Redesigning a nanobody against a DUF669 protein

The target is a DUF669 domain-containing protein from Phascolarctobacterium faecium, possibly one domain of it, and the binder is a 113-residue nanobody.

Target sequence: MAIKLVETGFSIIPEGIYIFKIVEVEYKKDFGKMIITLATKKGMKQIERYNLVKSNGEANEGAMKAFSFFAKTALNDFSLDEIDENDLIGCFVKGVIEHDRRESTKDPDKMVTFTKLTNLEPAIGFEESESSKGDPLDDLDNL

Starting nanobody: DVQLQASGGGSVQAGGSLRLSCVASQNISSMTLMGWYRQVPGSQRERVALIGKPGINYAGSVEGRFTISRDNAKNSIYLQMNNLKPEDSAVYYCRANTRRIYWGQGTQVTVSS

A model of the two together, with the target as the first chain:
């Protein structure tokens, strides 16, 4: 009897276009930190962090704009004035993973890879068959 | 303001079914989200099922047993609840999000073993 192995969930996501499901949202209100965990269809995880409050206690406008754009994208409505952050759980976004390789600050002979999630677009599920850069053959039912 | 009127709650034995309805005072076709939350006394409200622009979303505990649907012509959403369990006993609230979040009154669902 064979046991199927699964993705560990914290592998480096290869560069490309993915549909992500939002699987966890943690809002640390005392620190103004919003932590969003996203997963690809295969279970690979991407974590997006928004520090909504600066160290001086003032709102972080850049982070607020970025989080607002993320939330409105996930909810597919850019007219929203407010949300409950838990509404994001189970929603989907389409986005691009790019790699950013840098020298380790602890070991300059060691390279580290960070994943960056960009170009967010609305999505409604993993079963979405087309991407914005889809396989050309997907457009041909052929013949 | 959006006004929401929920109905369809009641008492049922485990394994039974109920259908909740929620009528909105405004056109629901343009709303971001509508759906159902539930609350047991002493706990926070928990998401049950949402339908809207991002699609359909179910809590894991109800997936496969509950079905949310929408009828734009009647400005209504529905929650078909099948194979009900005592753990499903709660006050069920209809909720809509358009620009802001609006809540309906609750409707009690009681599932006896």
């Amino acid at each position: 009897m064979a046991i199927k192995l699964v993705e560990t969930g914290f592998s480096i996501i290869p560069e490309g276009i993915y549909i992500f499901k939002i699987v966890e949202v943690e809002y640390k209100k005392d620190f103004g930190k919003m932590i969003i965990t996203l997963a690809t269809k295969k279970g690979m995880k991407q974590i997006e962090r928004y520090n909504l409050v600066k160290s001086n206690g003032e709102a972080n406008e850049g982070a607020m704009k970025a989080f607002s754009f993320f939330a409105k994208t996930a909810l597919n409505d850019f007219s929203l004035d407010e949300i409950d952050e838990n509404d994001l759980i189970g929603c989907f976004v389409k986005g691009v993973i790019e790699h950013d390789r840098r020298e380790s600050t602890k070991d300059p002979d060691k390279m580290v890879t960070f994943t960056k999630l960009t170009n967010l677009e609305p999505a409604i599920g993993f079963e979405e068959s087309e991407s914005s850069k889809g396989d050309p053959l997907d457009d041909l039912d052929n013949l | 303001d959006v006004q929401l009127q929920a109905s369809g709650g009641g008492s049922v034995q485990a394994g039974g079914s109920l259908r909740l309805s929620c009528v909105a005072s405004q056109n629901i076709s343009s709303m971001t989200l509508m759906g159902w939350y539930r609350q047991v006394p002493g706990s926070q409200r928990e998401r049950v099922a949402l339908i809207g622009k991002p699609g359909i979303n179910y809590a894991g505990s109800v997936e496969g047993r509950f079905t949310i649907s929408r009828d734009n012509a009647k400005n209504s959403i529905y929650l078909q609840m099948n194979n009900l369990k005592p753990e499903d006993s709660a006050v069920y609230y209809c909720r809509a999000n358009t620009r802001r979040i609006y809540w309906g009154q609750g409707t009690q669902v009681t599932v006896s073993s």

The site centres on an acidic target loop carrying Asp77, Asp81, Glu82 and Asp84, flanked by helical residues Leu75 and Asp87, with Gly90 and Cys91 on a nearby strand. All structures and binding outcomes here come from computation, not experiment. Numbering runs sequentially along each chain, without an antibody scheme. Mutations are always in the binder, and each trial is compared with the parent, the best design up to then.

1. Binder Lys53 in CDR2 lies against target Asn76 and forms a salt bridge with Asp77, while binder Asn97 in CDR3 grazes Leu80, Glu82 and Asp87. Does changing lysine 53 to glutamate and asparagine 97 to glutamine make a better binder? No, a worse one is predicted, with no reliable pose. Glutamate may be repelled by Asp77, though the mutations are not separated.

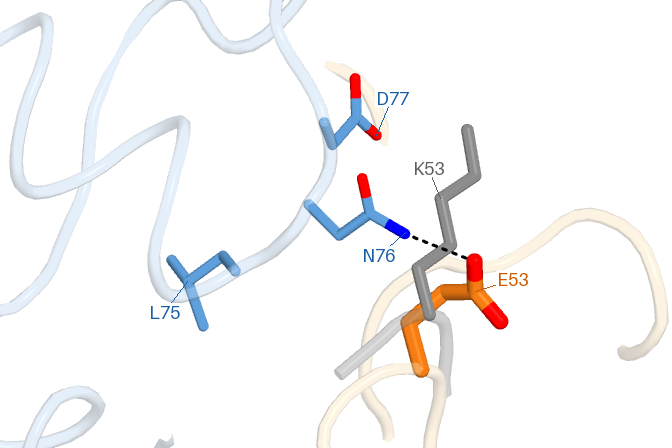
Lysine 53 to glutamate near target Leu75, Asn76 and Asp77, with the old side chain gray, the new one orange and target residues blue. In every panel, a dashed line is a polar contact in that particular model; the text follows the consensus of the predictions, so the two can differ.

2. Binder Leu33 in CDR1 rests on target Leu75 and Asp87, and binder Arg100 in CDR3 on Glu82. Do leucine 33 to proline and arginine 100 to threonine weaken the interaction? Yes, they are predicted to, and the binder's placement becomes uncertain. Proline may strain the CDR1 backbone, but either mutation could be responsible.

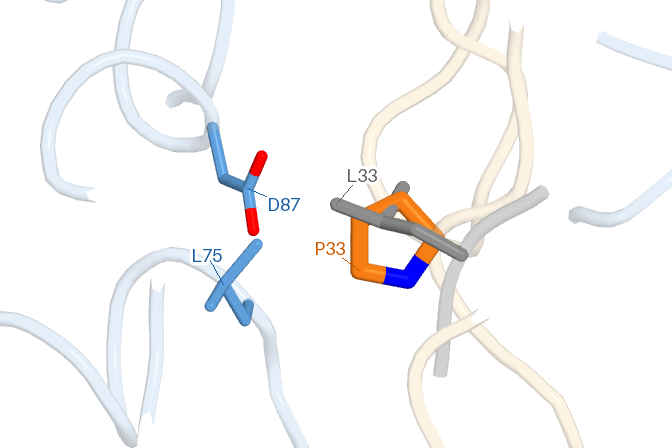
Leucine 33 to proline, with target Leu75 and Asp87.

3. Binder Arg95 in CDR3 forms a salt bridge with target Asp87. Would arginine 95 to serine be worth keeping? No, predicted binding falls sharply, and no dependable complex emerges. Serine is probably too short to reach Asp87.

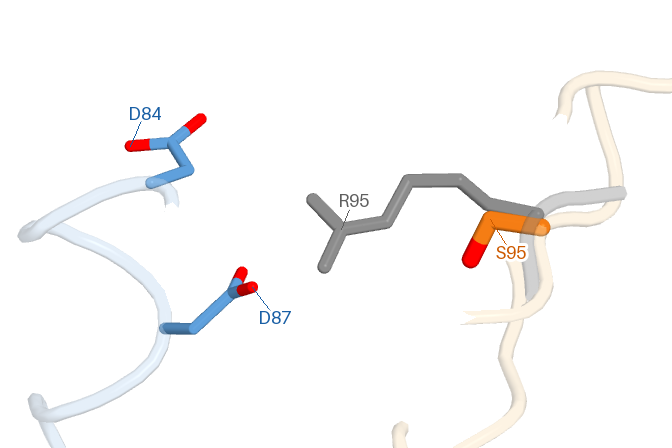
Arginine 95 to serine, overlaid on the parent's pose by target Asp84 and Asp87.

4. Binder Thr32 in CDR1 touches target Leu75, Asp77 and Leu80, hydrogen bonding to Asp77. Does threonine 32 to tyrosine make a better binder? No, the prediction is worse and the pose unresolved. A large ring may not fit where the small threonine sits.

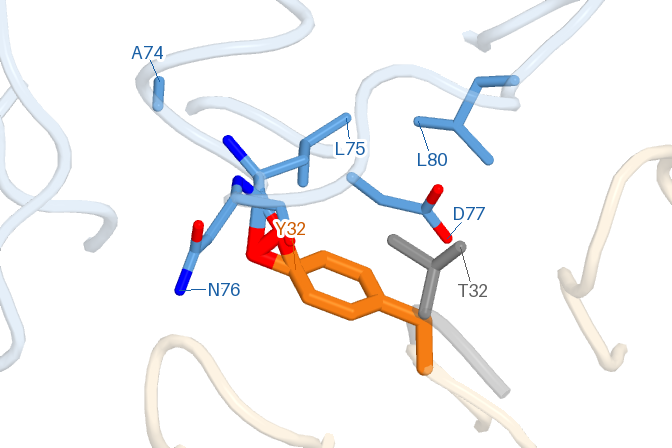
Threonine 32 to tyrosine, with target Leu75, Asp77 and Leu80.

5. Binder Leu50 in CDR2 only brushes target Asp87. Binder Arg99 in CDR3 makes backbone hydrogen bonds with Asp81 and Glu82 and a salt bridge with Asp81. Do leucine 50 to alanine and arginine 99 to histidine weaken the interaction? No, it is predicted to be essentially unaffected. Ala50 has no lasting contact, and His99 just grazes Ser79, Asp81 and Glu82. A new hydrogen bond from the binder's framework Arg47 to the target's Ile89 backbone may offset the losses.

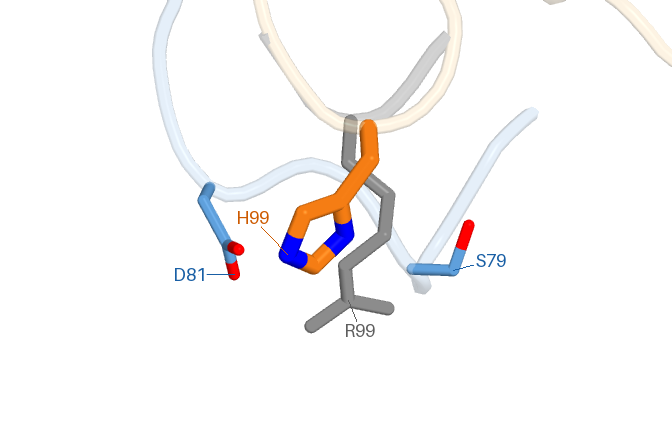
Arginine 99 to histidine by target Ser79 and Asp81, with the parent overlaid on the new pose.

6. Binder Thr32 hydrogen bonds to target Asp77, while binder Ile101 in CDR3 bonds through its backbone to Glu82 and lies on Ile83 and Asp84. Would threonine 32 to isoleucine and isoleucine 101 to valine be worth keeping? No, computed binding declines steeply, without a trustworthy pose. Losing the threonine hydroxyl or shortening the side chain against Ile83 could each contribute.

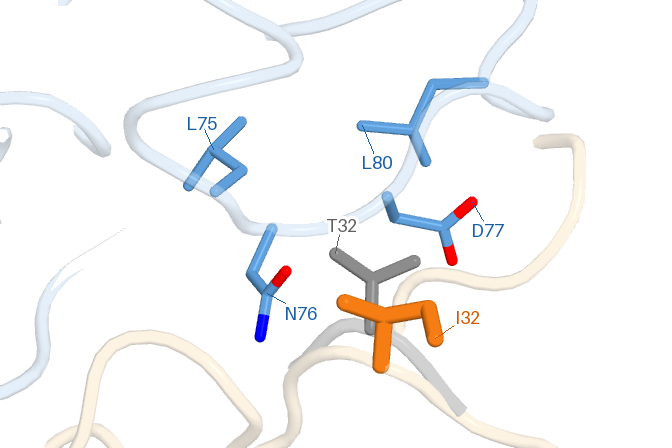
Threonine 32 to isoleucine, overlaid on the parent's pose by target Leu75, Asp77 and Leu80.

7. Binder Lys53 still touches target Asn76 and pairs with Asp77. Does lysine 53 to tyrosine make a better binder? Yes, it is predicted to, and this design becomes the parent. Tyr53 lies against Leu75, Asn76 and Ile124 and hydrogen bonds to the Ala123 backbone. Burying a ring on this partly nonpolar patch seems to outweigh losing the salt bridge and some packing by binder Thr32 and Pro54.

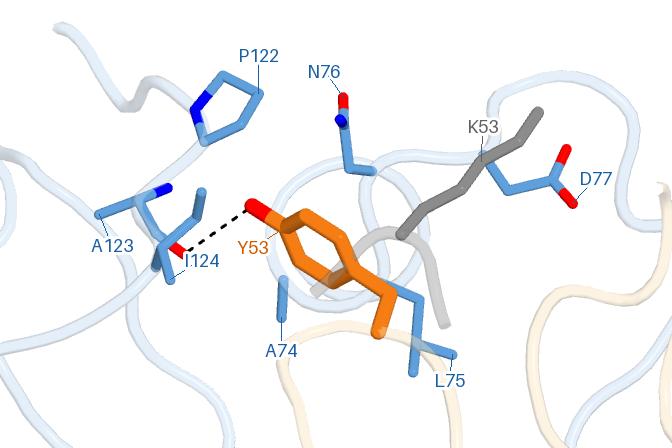
Lysine 53 to tyrosine, with target Leu75, Asn76, Asp77, Ala123 and Ile124.

8. Binder Pro54 in CDR2 now sits on target Cys91 and Phe92, and binder Asn97 skims Leu80, Glu82 and Asp87. Do proline 54 to glycine and asparagine 97 to arginine weaken the interaction? Yes, greatly in the prediction, which finds no convincing pose. Glycine may loosen CDR2 and leave the strand uncovered, though its effect is not isolated.

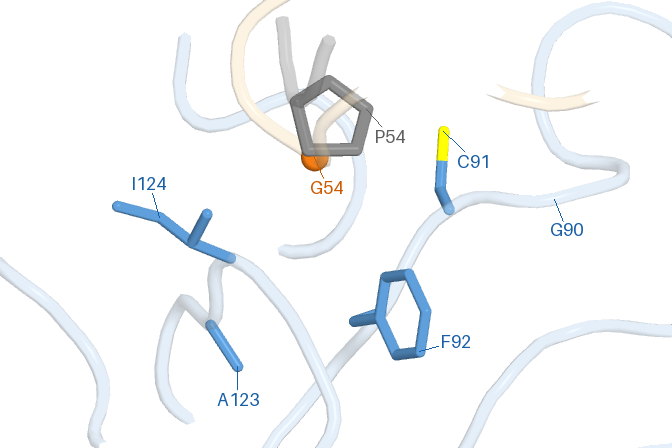
Proline 54 to glycine, with target Gly90, Cys91 and Phe92.

9. In this parent, binder Arg95 forms salt bridges with both target Asp84 and Asp87. Would arginine 95 to aspartate be worth keeping? No, predicted binding drops heavily and the pose is uncertain. A short, negative side chain probably cannot engage two aspartates that repel it.

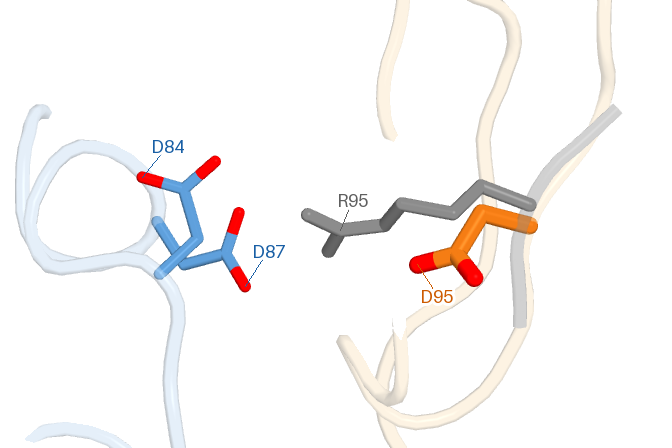
Arginine 95 to aspartate, overlaid on the parent's pose by target Asp84 and Asp87.

10. Binder Leu33 lies between target Leu75 and Asp87. Does leucine 33 to asparagine make a better binder? No, the model gives a worse one and cannot place it reliably. In this parent, a polar amide may lose the nonpolar contact with Leu75 without gaining enough in return.

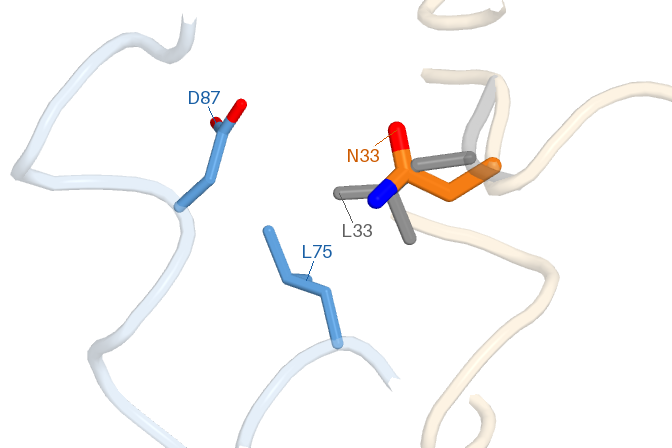
Leucine 33 to asparagine, overlaid on the parent's pose by target Leu75 and Asp87.

11. Binder Pro54 covers target Cys91 and Phe92, while binder Arg99 bonds to the backbone of Ser79, Asp81 and Glu82 and pairs with Asp81's charge. Do proline 54 to valine and arginine 99 to serine weaken the interaction? Yes, a large loss is predicted, with no secure pose. Branched valine may fit the strand poorly, and serine cannot keep the salt bridge, but their shares are unknown.

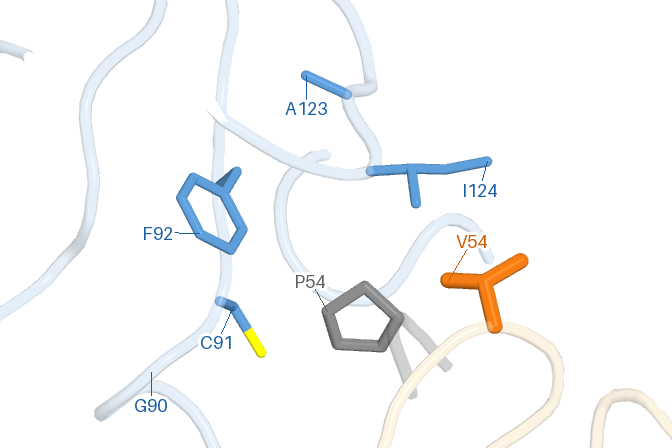
Proline 54 to valine, overlaid on the parent's pose by target Gly90, Cys91 and Phe92.

12. Binder Tyr53 contacts target Leu75, Asn76 and Ile124 and bonds to the Ala123 backbone, and binder Arg100 leans on Glu82. Would tyrosine 53 to phenylalanine and arginine 100 to tryptophan be worth keeping? Not especially; predicted binding barely changes. Phe53 covers the same patch plus Ala74, and Trp100 rests on Asp81 and Glu82. Binder Arg95 loses its Asp84 bridge, while Arg47 and Asn97 gain hydrogen bonds to the target backbone. The ring at 53 appears to matter more than its hydroxyl.

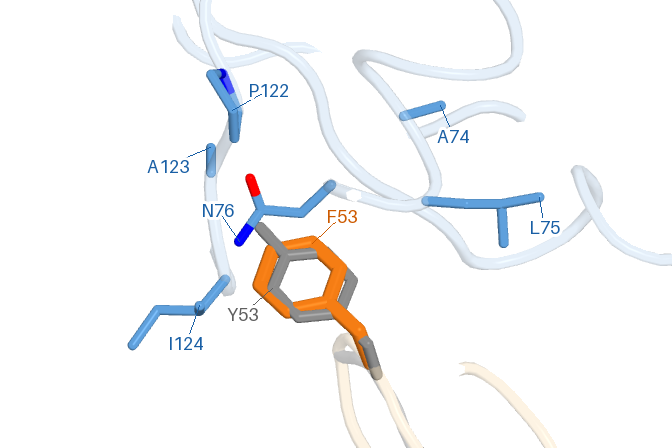
Tyrosine 53 to phenylalanine, with target Ala74, Leu75, Asn76, Ala123 and Ile124.

13. Binder Leu33 touches target Leu75 and Asp87, and binder Asn57 in CDR2 hydrogen bonds to the Ile89 backbone. Do leucine 33 to methionine and asparagine 57 to threonine make a better binder? No, it is no different in the prediction. Met33 keeps only the Asp87 contact and Thr57 makes none consistently, suggesting that the lost contacts are dispensable here.

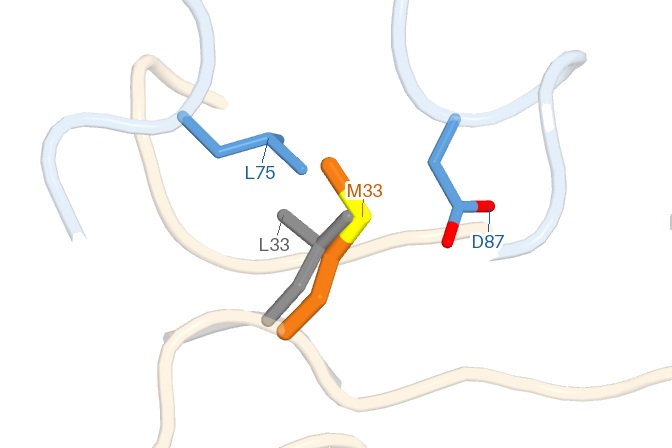
Leucine 33 to methionine, with target Leu75 and Asp87.

14. Binder Arg100 rests against target Glu82. Does arginine 100 to lysine weaken the interaction? No, the modelled interaction is essentially unchanged. Lys100 rests on Glu82 too, and binder Thr32 regains its packing against Asp77. One long side chain seems able to stand in for another.

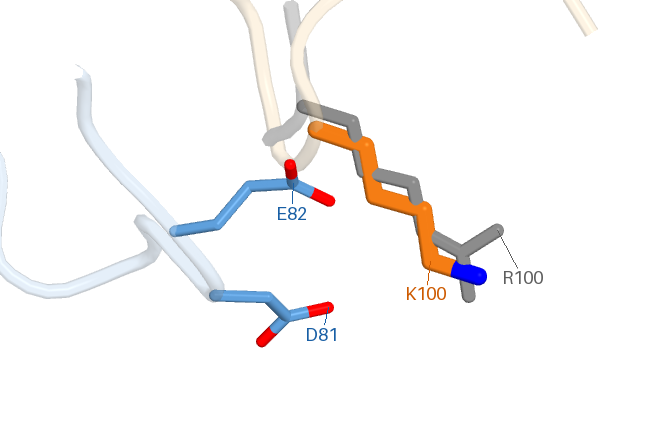
Arginine 100 to lysine, with target Asp81 and Glu82.

15. Binder Leu50 lightly touches target Asp87, and binder Arg100 lies on Glu82. Would leucine 50 to serine and arginine 100 to proline be worth keeping? No, binding is predicted to decline. Ser50 has no stable contact, Pro100 hardly reaches Glu82, and the pose shifts. Binder Asn97 gains a hydrogen bond to Asp87, while Arg99 trades its backbone bond and salt bridge with Asp81 for bonds to Asp77 and Ser79. Proline may distort the CDR3 backbone, though serine could also contribute.

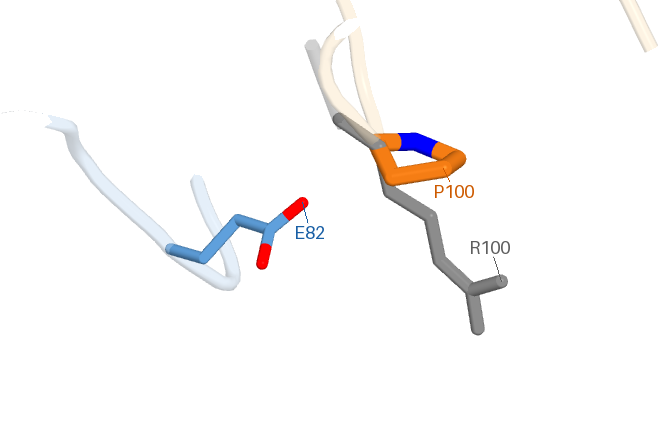
Arginine 100 to proline by target Glu82, with the parent overlaid on the new pose.

16. Binder Leu33 contacts target Leu75 and Asp87, while binder Asn97 only grazes Leu80, Glu82 and Asp87. Do leucine 33 to asparagine and asparagine 97 to arginine make a better binder? Yes, by prediction they do, and both enter the new parent. Arg97 lies on Ile83 and forms a salt bridge with Asp87, which Asn33 barely reaches. The pose shifts: binder Tyr37 moves its hydrogen bond from Asp87 to Asp84, Arg47 and Leu50 meet Asn86, and Thr32 loses its bond to Asp77. Since Asn33 alone does worse, Arg97 likely drives the gain, although it fares badly alongside Gly54 in trial 8.

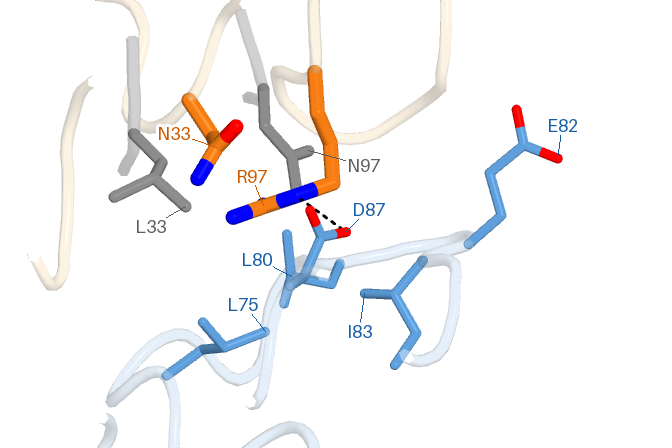
Asparagine 97 to arginine and leucine 33 to asparagine, with target Leu75, Ile83 and Asp87.

17. Binder Pro54 now lies on target Gly90 and Cys91, and binder Arg95 bridges Asp84 and Asp87. Do proline 54 to alanine and arginine 95 to tyrosine weaken the interaction? No, it is predicted to tighten greatly, and both mutations are carried forward. Ala54 keeps the strand contacts. Tyr95 lies across both aspartates and hydrogen bonds to Asp87, as binder Asn33 now does too. With Arg97 supplying charge, a long side chain that donates a hydrogen bond may suffice at 95, but neither mutation is tested alone.

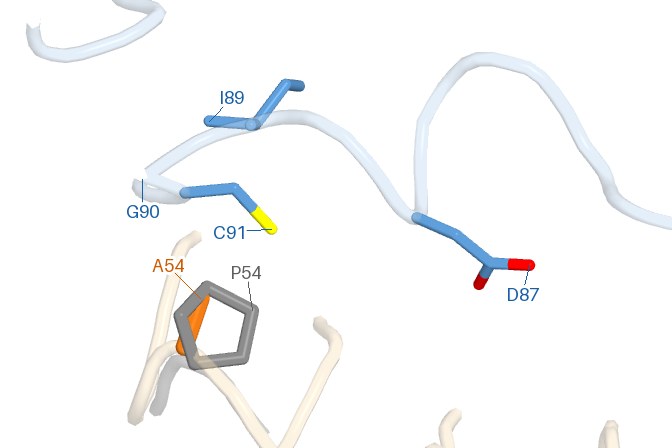
Proline 54 to alanine, with target Gly90 and Cys91.

18. Binder Arg97 contacts target Leu80 and Ile83 and pairs with Asp87, while binder Arg99 pairs with Asp81 and bonds to the loop's backbone. Would arginine 97 to asparagine and arginine 99 to tyrosine be worth keeping? No, predicted binding falls a long way and no reliable pose remains. Removing two positive charges facing an acidic surface is the likely cause.

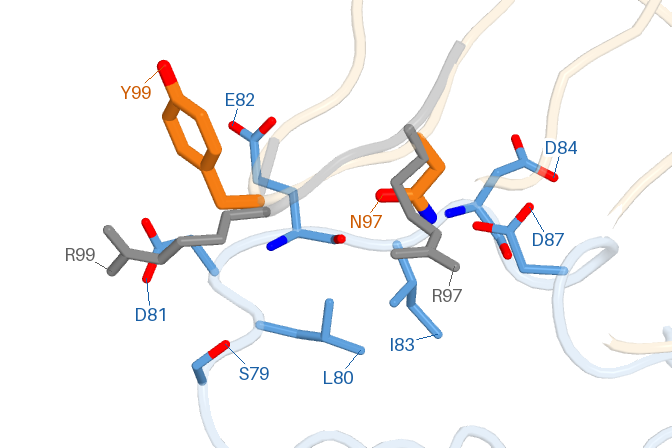
Arginine 97 to asparagine and arginine 99 to tyrosine, overlaid on the parent's pose by target Asp81, Ile83 and Asp87.

The best design is that of trial 17, carrying Asn33, Tyr53, Ala54, Tyr95 and Arg97. It is predicted to bind far better than the start, with a confidently modelled interface.

Final nanobody: DVQLQASGGGSVQAGGSLRLSCVASQNISSMTNMGWYRQVPGSQRERVALIGYAGINYAGSVEGRFTISRDNAKNSIYLQMNNLKPEDSAVYYCYARTRRIYWGQGTQVTVSS

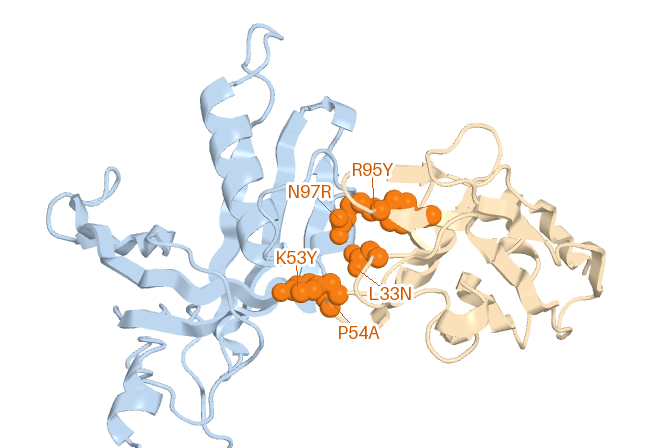
The final complex, with the target pale blue, the binder pale orange and side chains that differ from the start as orange spheres.

What does this target want from a binder? The predictions favor surrounding target Asp87 with partners: arginine at binder position 97 for a salt bridge, and Tyr95 and Asn33 for hydrogen bonds, with Asn33 favored only in company with Arg97. They also favor binder Arg99 and Ile101 along the target's acidic loop, holding it partly through backbone bonds, and a long side chain at 100 against Glu82. In CDR2 they favor an aromatic ring at 53 on target Leu75 and a compact alanine or proline at 54 on the strand. The binder's framework Tyr37 and Arg47 add hydrogen bonds around target Asp84 and Asn86.

The predictions argue against serine or aspartate at binder position 95 and against tyrosine at 32 in the starting pose. On weaker evidence from paired mutations, they also discourage glutamate at 53, glycine or valine at 54, proline at 33 or 100, and removing the arginines at 97 and 99 together.